The target was an SRPBCC family protein from the Bacteroidota/Chlorobiota group, or possibly one domain of it. Its site was a largely hydrophobic surface formed by strands, loops and a neighbouring helical segment.

Target sequence: MKLSFIINKPANIIFDYLTDMQKFVSVHPVITKINPIENNTYLVYETLKIGFIPISFTYPVTVESNRVEKTITIRATVMRLTNIEMNFIIKEDKAFCIVEETIHFQSPLPLQSIMESIFKKQHRLLFNNIELLP

Starting minibinder, 83 residues: SEEDDKNFSFNFDTATPEGVFRALRVLERLIKKEYPDHPAYDFMMKGVDETRRIMEKYGAAGSLQGLKQTLFAFVLALYAILN

Folding the sequences together gives this model.
Amino acid sequence: MKLSFIINKPANIIFDYLTDMQKFVSVHPVITKINPIENNTYLVYETLKIGFIPISFTYPVTVESNRVEKTITIRATVMRLTNIEMNFIIKEDKAFCIVEETIHFQSPLPLQSIMESIFKKQHRLLFNNIELLP
Amino acid sequence: SEEDDKNFSFNFDTATPEGVFRALRVLERLIKKEYPDHPAYDFMMKGVDETRRIMEKYGAAGSLQGLKQTLFAFVLALYAILN
Repeated sequence: MKLSFIINKPANIIFDYLTDMQKFVSVHPVITKINPIENNTYLVYETLKIGFIPISFTYPVTVESNRVEKTITIRATVMRLTNIEMNFIIKEDKAFCIVEETIHFQSPLPLQSIMESIFKKQHRLLFNNIELLP
Repeated sequence: SEEDDKNFSFNFDTATPEGVFRALRVLERLIKKEYPDHPAYDFMMKGVDETRRIMEKYGAAGSLQGLKQTLFAFVLALYAILN
């Protein structure tokens, strides 16, 4: 899946919010906590609501980034079921940035359309929250 | 009874097969109680029955991981439908 977002923020601000886990949590719609495990590996805590019922789960992620190239790669394995790879590139244009994202899902179940719907909504909210930063 | 439902939550790190099956029953009750007129009601309830059938197969095989993975896939489907 490919996504694109136009964001009126400096590229370094967007990069910082995608690569600093405390900043990432502050703008993410459903991630509640991220704890470092080692080096570039983190344990992510997520809570989804089904009606009034909160449902919590955790999963390990790795974060690789290059500030000069303005690229970020996040890899996750959720419930030993789904492998997710997200690749971001931040492109500067005169008055704004364009963030291009590719997401690859690998799962033994036909979850691709469900996961795409969820991530599209969550990442639109994520980048809207970054744009609304003071 | 709605207040009773609000006092209920769960974590997918459930350590027992019984806990995973109970979580599915909680979701089933939620759908019936809070979403009976939802356009996707029949689809969600068919999803409950399908999920239960698959979970019973993993339970018979002694696979707690299969139980949790199956319930998680259903939770994602519900989340996408309801949000």

At the outset, a binder loop carrying Phe10 and Phe12 made backbone hydrogen bonds with target Ser56. Binder helix 2 lay against target Ile50, Phe52 and Ile53, while helix 4 reached across target Leu48, Ile50, Met79 and Ile118. All structures and effects described here were computed, and none was measured by experiment. Each candidate was made by mutating the current lead, initially the starting binder.

## Candidate 1

Asp13→Asn + Tyr79→Lys + Leu82→Ile ranked far worse than the start. Binder Tyr79 had rested on target Leu48, Ile50 and Ile118, whereas Asp13 and Leu82 had only grazed the target. The candidate could not be placed reliably, so its contacts were unknown. A charge in that hydrophobic patch was a plausible cause, though the mutations were not separated.

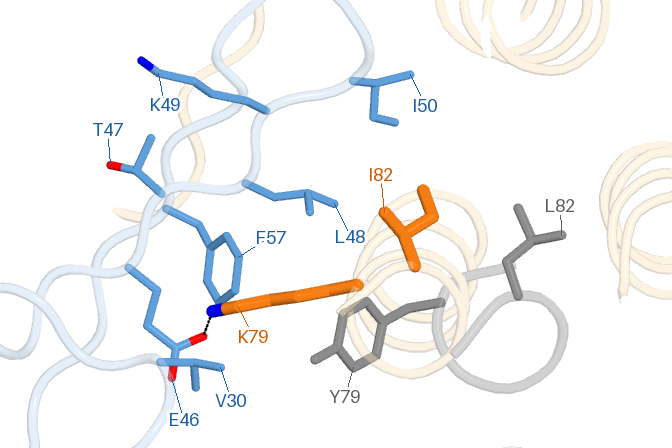
Tyr79→Lys and Leu82→Ile, with old side chains gray, new ones orange, and target residues including Leu48, Lys49 and Ile50 blue. Throughout, dashed lines are the polar contacts of just the one model drawn; a bond that most other predictions lack is treated as absent in the text.

## Candidate 2

Leu27→Asp + Gln69→Phe was predicted to be severely damaging, and no dependable binding arrangement emerged. Binder Leu27 had touched target Ile50, and Gln69 had hydrogen-bonded to the backbone of target Met79 and Arg80. Either exchange could have been costly: aspartate is a poor partner for an aliphatic surface, and a phenyl ring cannot replace an amide's hydrogen bonds.

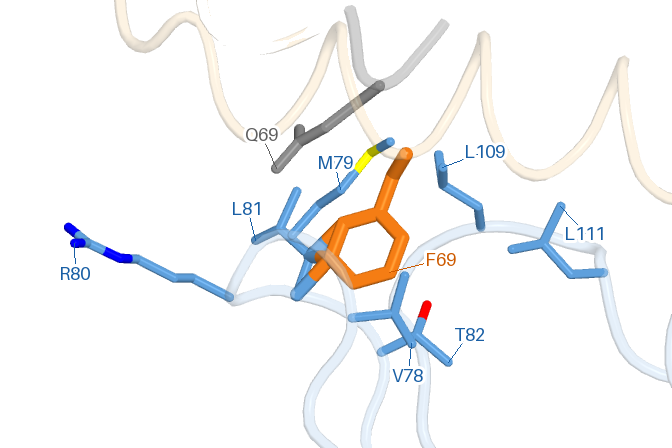
Gln69→Phe beside target Met79, Arg80 and Leu81.

## Candidate 3

With Arg25→Asp + Phe74→Leu + Ala77→Met, the modelled interface improved greatly. On binder helix 4, Met77 settled against target Ile114, which alanine had scarcely reached, and binder Asp13 gained contacts with target Phe57 and Thr58. Positions 25 and 74 made no persistent target contact before or after. The longer nonpolar side chain offered the most direct explanation, although the other mutations might have acted through the binder's fold. This candidate became the current lead.

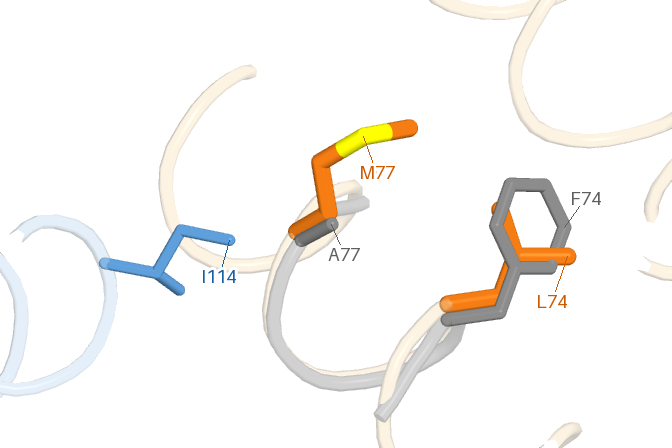
Ala77→Met and Phe74→Leu, shown with target Ile114.

## Candidate 4

The predicted effect of Lys6→Phe + Ser9→Phe + Leu27→Phe was strongly negative. Binder residue 6 moved from target Phe52 to Phe57 and Met79, and residue 9 loosened its contact with target Pro54. Although Phe27 reached target Ile50 and Ile55, binder Phe12 lost Ile55, and Phe10 lost its backbone bonds to target Pro54 and Ser56. The added rings appeared to have displaced the loop.

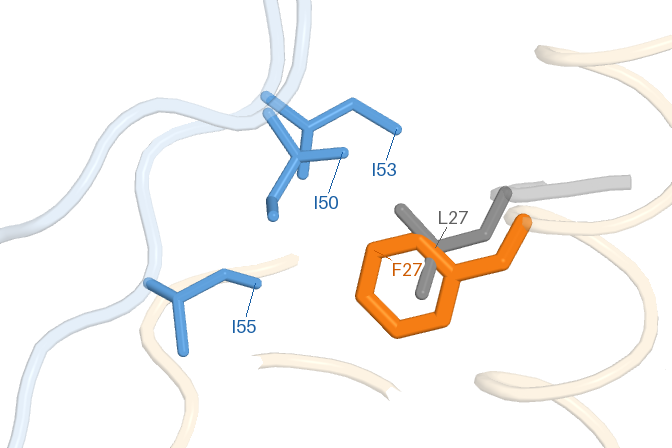
Leu27→Phe near target Ile50, Ile53 and Ile55.

## Candidate 5

Val75→Asn + Asn83→Arg made the design much less likely to bind, by the model. Binder Val75 had nestled against target Ile50 and Ile55, and the terminal Asn83 had hydrogen-bonded to the backbone of target Lys49. No trustworthy complex was obtained. A polar amide between isoleucines probably fitted poorly, and arginine may have been too long to preserve the terminal bond.

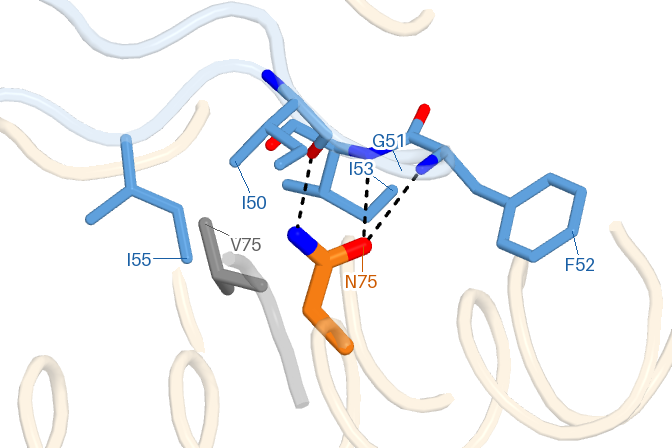
Val75→Asn with target Ile50, Ile53 and Ile55.

## Candidate 6

Asn11→Gln + Leu27→Asp ranked far worse than the current lead, and its position on the target was uncertain. Binder Asn11 had merely brushed target Ser56, and glutamine preserved its chemistry. Suspicion therefore fell on Asp27, shared with candidate 2, since a carboxylate beside target Ile50 would shed water without gaining a polar partner.

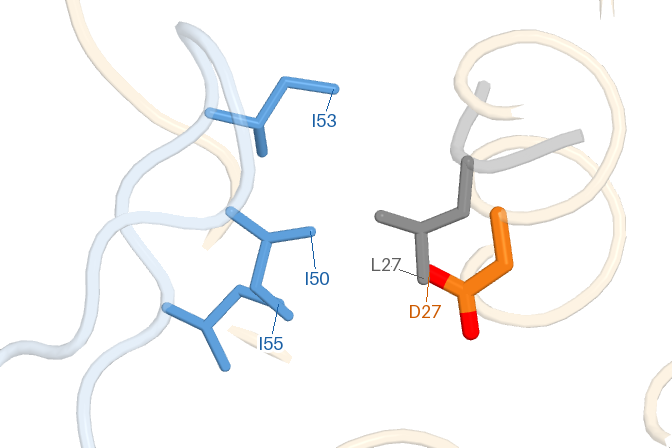
Leu27→Asp beside target Ile50, Ile53 and Ile55.

## Candidate 7

After Leu27→Met + Tyr79→Leu, the modelled interface deteriorated sharply. Binder Met27 only skimmed target Ile50 and Ile55. Leu79 kept target Leu48 and Ile50 but no longer reached Ile118, and binder Asn83 lost its bond to target Lys49. Both replacements were hydrophobic, which suggested that shape and reach mattered as well as nonpolar character.

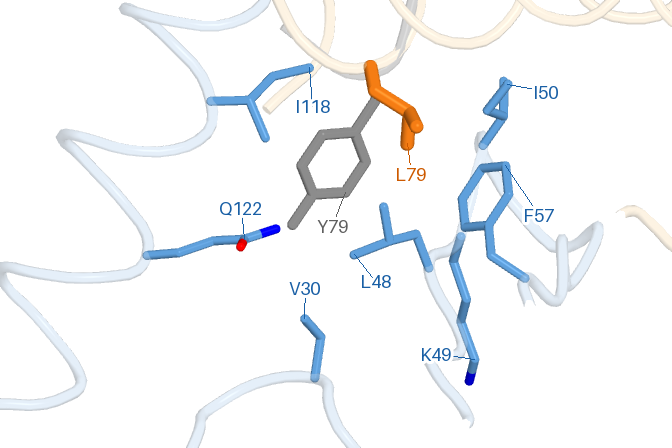
Tyr79→Leu among target Leu48, Ile50 and Ile118.

## Candidate 8

Phe10→Trp + Lys68→Leu + Tyr79→Phe had a strongly negative predicted effect. In the current lead, Phe10 lay on target Ile55 while pairing with the target backbone, Lys68 leaned on target Met79, and Tyr79 bridged the target's strand and helix. The candidate gave no reliable structure, so contacts could not distinguish among the larger indole, the branched leucine and the missing hydroxyl as causes.

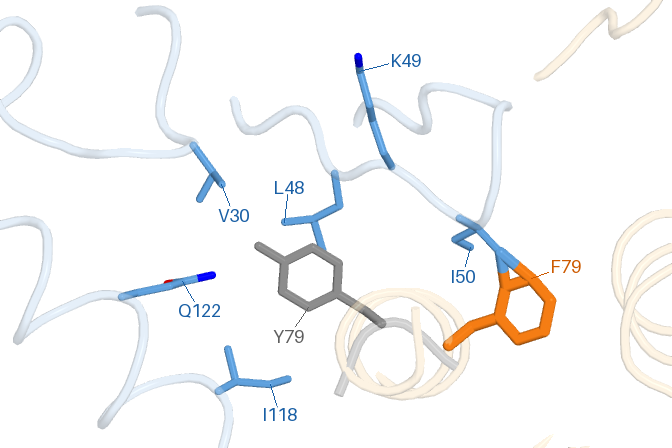
Tyr79→Phe with target Leu48, Ile50, Ile118 and Gln122.

## Candidate 9

Phe12→His + Gln65→Glu was predicted to be damaging. Binder Phe12 had covered target Ile55, Phe57 and Met79 and made a backbone bond with Ser56. Histidine held no lasting contact, and binder residues 9, 10 and 13 also lost interactions. Glu65 gave up the bond to the target Met79 backbone and hardly met Arg80. The smaller, more polar ring may have anchored the loop less well.

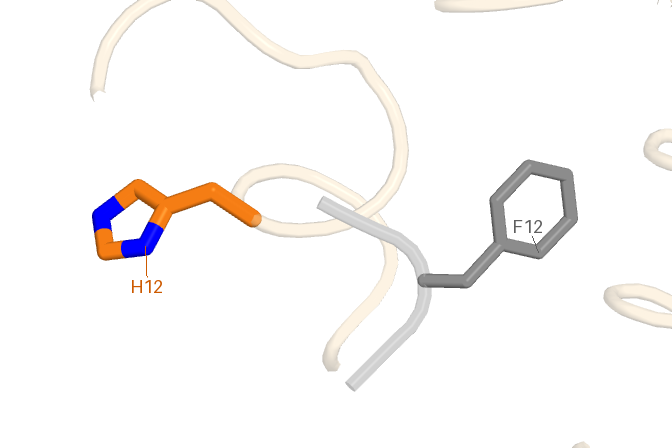
Phe12→His, with the old binder laid onto the new pose and no target residue near enough to draw.

## Candidate 10

Lys6→Arg + Gln65→Asp made the design more likely to bind, by the model. Binder Arg6 stayed on target Phe52, while Asp65 traded the hydrogen bond to the target Met79 backbone for a salt bridge with Arg80. Binder Leu27 also gained target Ile55. Charge pairing might have helped, but neither mutation was tested alone. Both were carried forward in the new current lead.

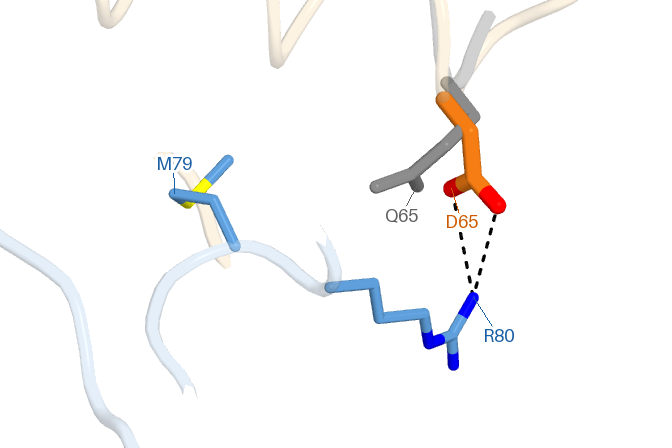
Gln65→Asp beside target Met79 and Arg80.

## Candidate 11

Arg6→Phe + Ala80→Val was predicted to be tolerated, with no clear gain. Binder Phe6 made only glancing contact with target Phe52, whereas Val80 kept target Ile118 and added Ser117. The changes may have been individually minor or may have offset each other. Neither was retained.

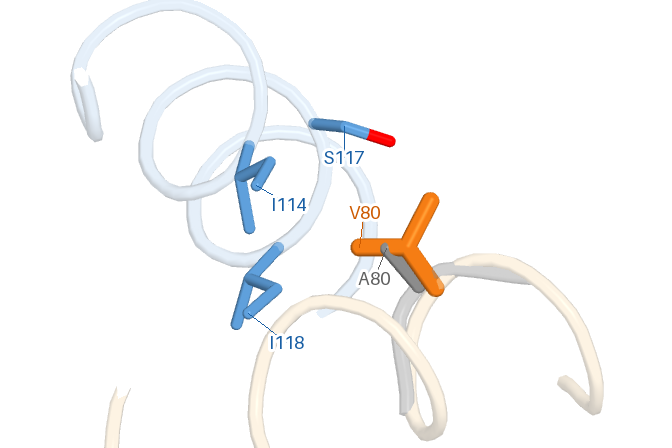
Ala80→Val near target Ile114, Ser117 and Ile118.

## Candidate 12

With Gln69→Ala + Phe72→Ile + Tyr79→Asn, the design ranked far worse. Binder Ala69 lost the bonds to the target Met79 and Arg80 backbone, Ile72 lost target Val78, and Asn79 lost target Ile50 and Ile118. Binder Phe10 and Phe12 also lost their backbone pairing. New contacts, including a bond from Asn79 to the target Lys49 backbone, did not compensate. Shrinking these helix 4 side chains seemed to have changed how the whole binder sat.

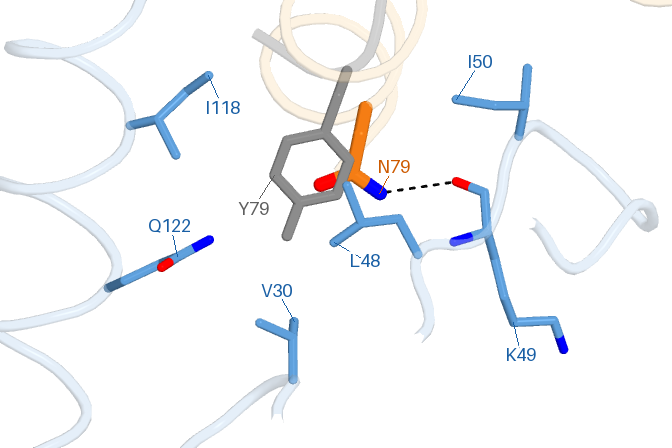
Tyr79→Asn among target Leu48, Lys49, Ile50 and Ile118.

## Candidate 13

Thr14→Asp + Asp65→Leu ranked about level with the current lead, which was kept. Binder loop residue 14 had no stable target contact in either form. Leu65 lay against target Arg80 in place of the salt bridge. Arginine offers a hydrocarbon stem as well as a charge, so packing may have substituted for ion pairing.

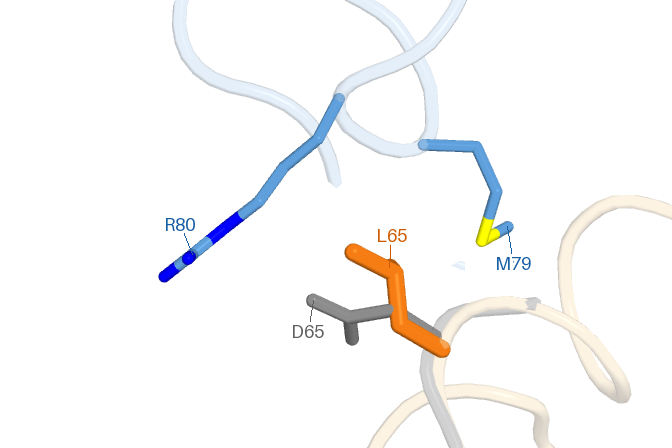
Asp65→Leu beside target Met79 and Arg80.

## Candidate 14

For Arg6→Leu + Asn83→Trp, the predicted effect was negative. Binder Leu6 still met target Phe52. Trp83 kept its own backbone bond to target Lys121 and spread over Lys121, Gln122 and Leu125, but the bond to the target Lys49 backbone disappeared. That polar link may have been worth more than the added surface, although a cost at position 6 was not excluded.

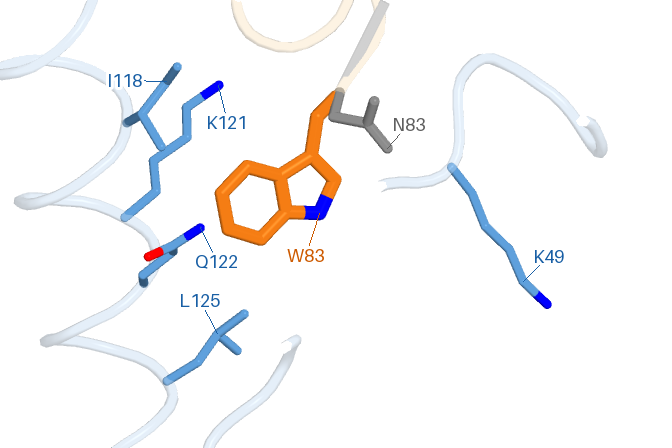
Asn83→Trp with target Lys49, Lys121, Gln122 and Leu125.

## Candidate 15

Ser9→Ile + Glu34→Tyr + Asp65→Gln had an essentially neutral predicted effect and was not adopted. Binder residues 9 and 34 kept their respective target partners, Pro54 and Phe52, and Gln65 hydrogen-bonded to target Arg80. As in candidate 13, a negative charge at position 65 appeared dispensable, which cautioned against crediting the gain in candidate 10 to the salt bridge alone.

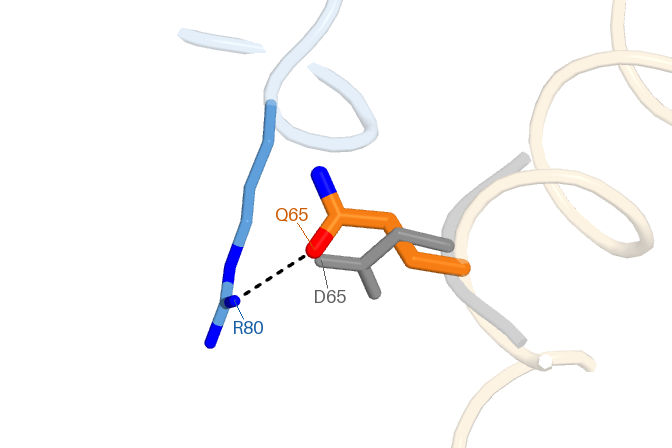
Asp65→Gln beside target Arg80.

## Candidate 16

The modelled interface deteriorated with Phe10→Ile + Val26→Tyr + Ala73→Leu. Binder Ile10 preserved the backbone pairing and the contact with target Ile55, and Leu73 engaged target Leu111. However, Tyr26 largely withdrew from target Ile53, binder Phe12 lost target Phe57, and binder Leu27 lost target Ile55. Disturbed packing along the strands probably outweighed the new contact, though no single mutation could be blamed.

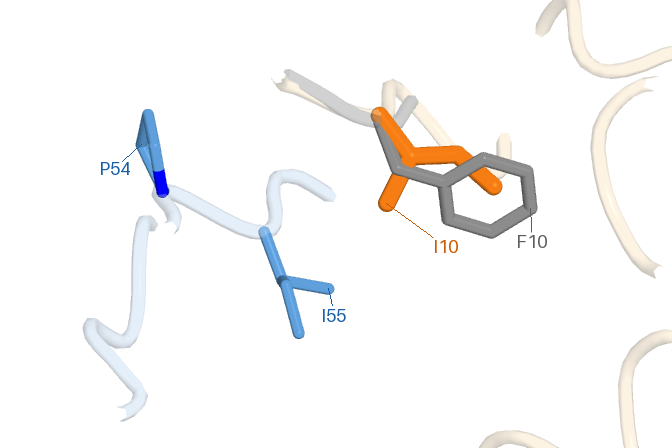
Phe10→Ile next to target Pro54 and Ile55.

## Candidate 17

Leu30→Trp + Phe72→Glu was predicted to be highly damaging, leaving no credible placement. Binder Leu30 had fitted against target Ile50, Phe52 and Ile53, and Phe72 against target Phe57, Val78 and Met79. Tryptophan might have crowded the first hydrophobic patch, while glutamate would have brought a charge into the second.

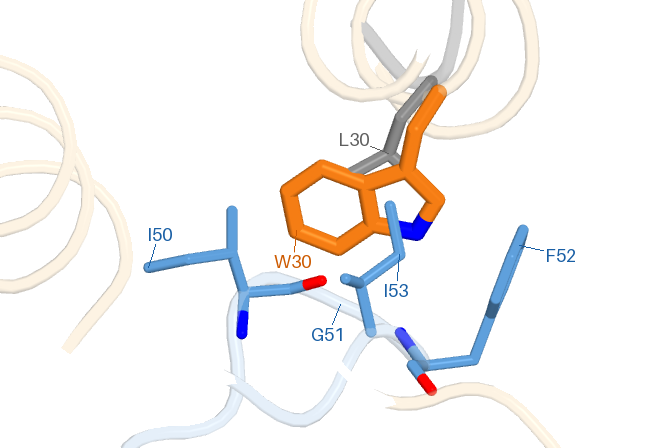
Leu30→Trp near target Ile50, Phe52 and Ile53, with the variant laid onto the earlier design's pose.

## The resulting design

The best design overall was candidate 10, which carried Lys6→Arg + Arg25→Asp + Gln65→Asp + Phe74→Leu + Ala77→Met. It ranked far better than the start, and its interface was predicted with confidence.

Final sequence: SEEDDRNFSFNFDTATPEGVFRALDVLERLIKKEYPDHPAYDFMMKGVDETRRIMEKYGAAGSLDGLKQTLFALVLMLYAILN

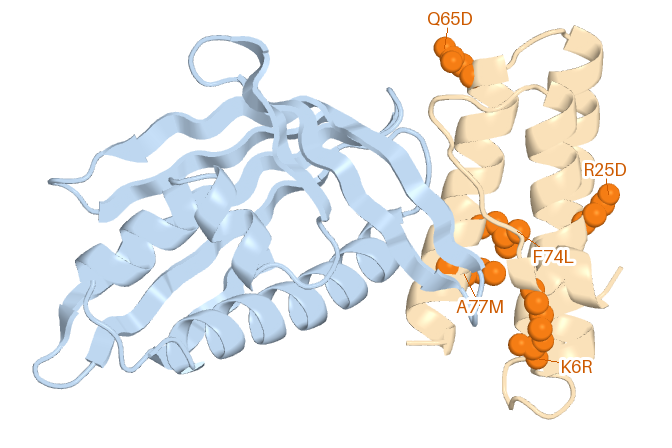
The final complex, with the target pale blue, the binder pale orange and side chains differing from the start as orange spheres.

The predictions favored a binder that combined backbone pairing with closely fitted hydrophobic packing, although each positional preference was inferred from grouped mutations. Binder residues 10 and 12 paired with the target strand at Pro54 and Ser56, and the best designs had phenylalanine at both. Aliphatic Val26, Leu27, Leu30 and Val75 covered the target's Ile50, Ile53 and Ile55. On helix 4, aromatic Phe72 met target Phe57, Val78 and Met79, Tyr79 spanned target Leu48, Ile50 and Ile118, and the long, nonpolar Met77 reached target Ile114.

Around this core, the predictions favored amides at binder positions 69 and 83 for bonding to the target backbone. Position 65 accepted aspartate, leucine or glutamine against target Arg80, and positions 6, 9, 14, 34 and 80 allowed some variation. The changes to avoid, by the model, were charged or polar groups in the hydrophobic patches, smaller replacements for the aromatic anchors, and added bulk that disturbed the paired loop or the terminal hydrogen bond.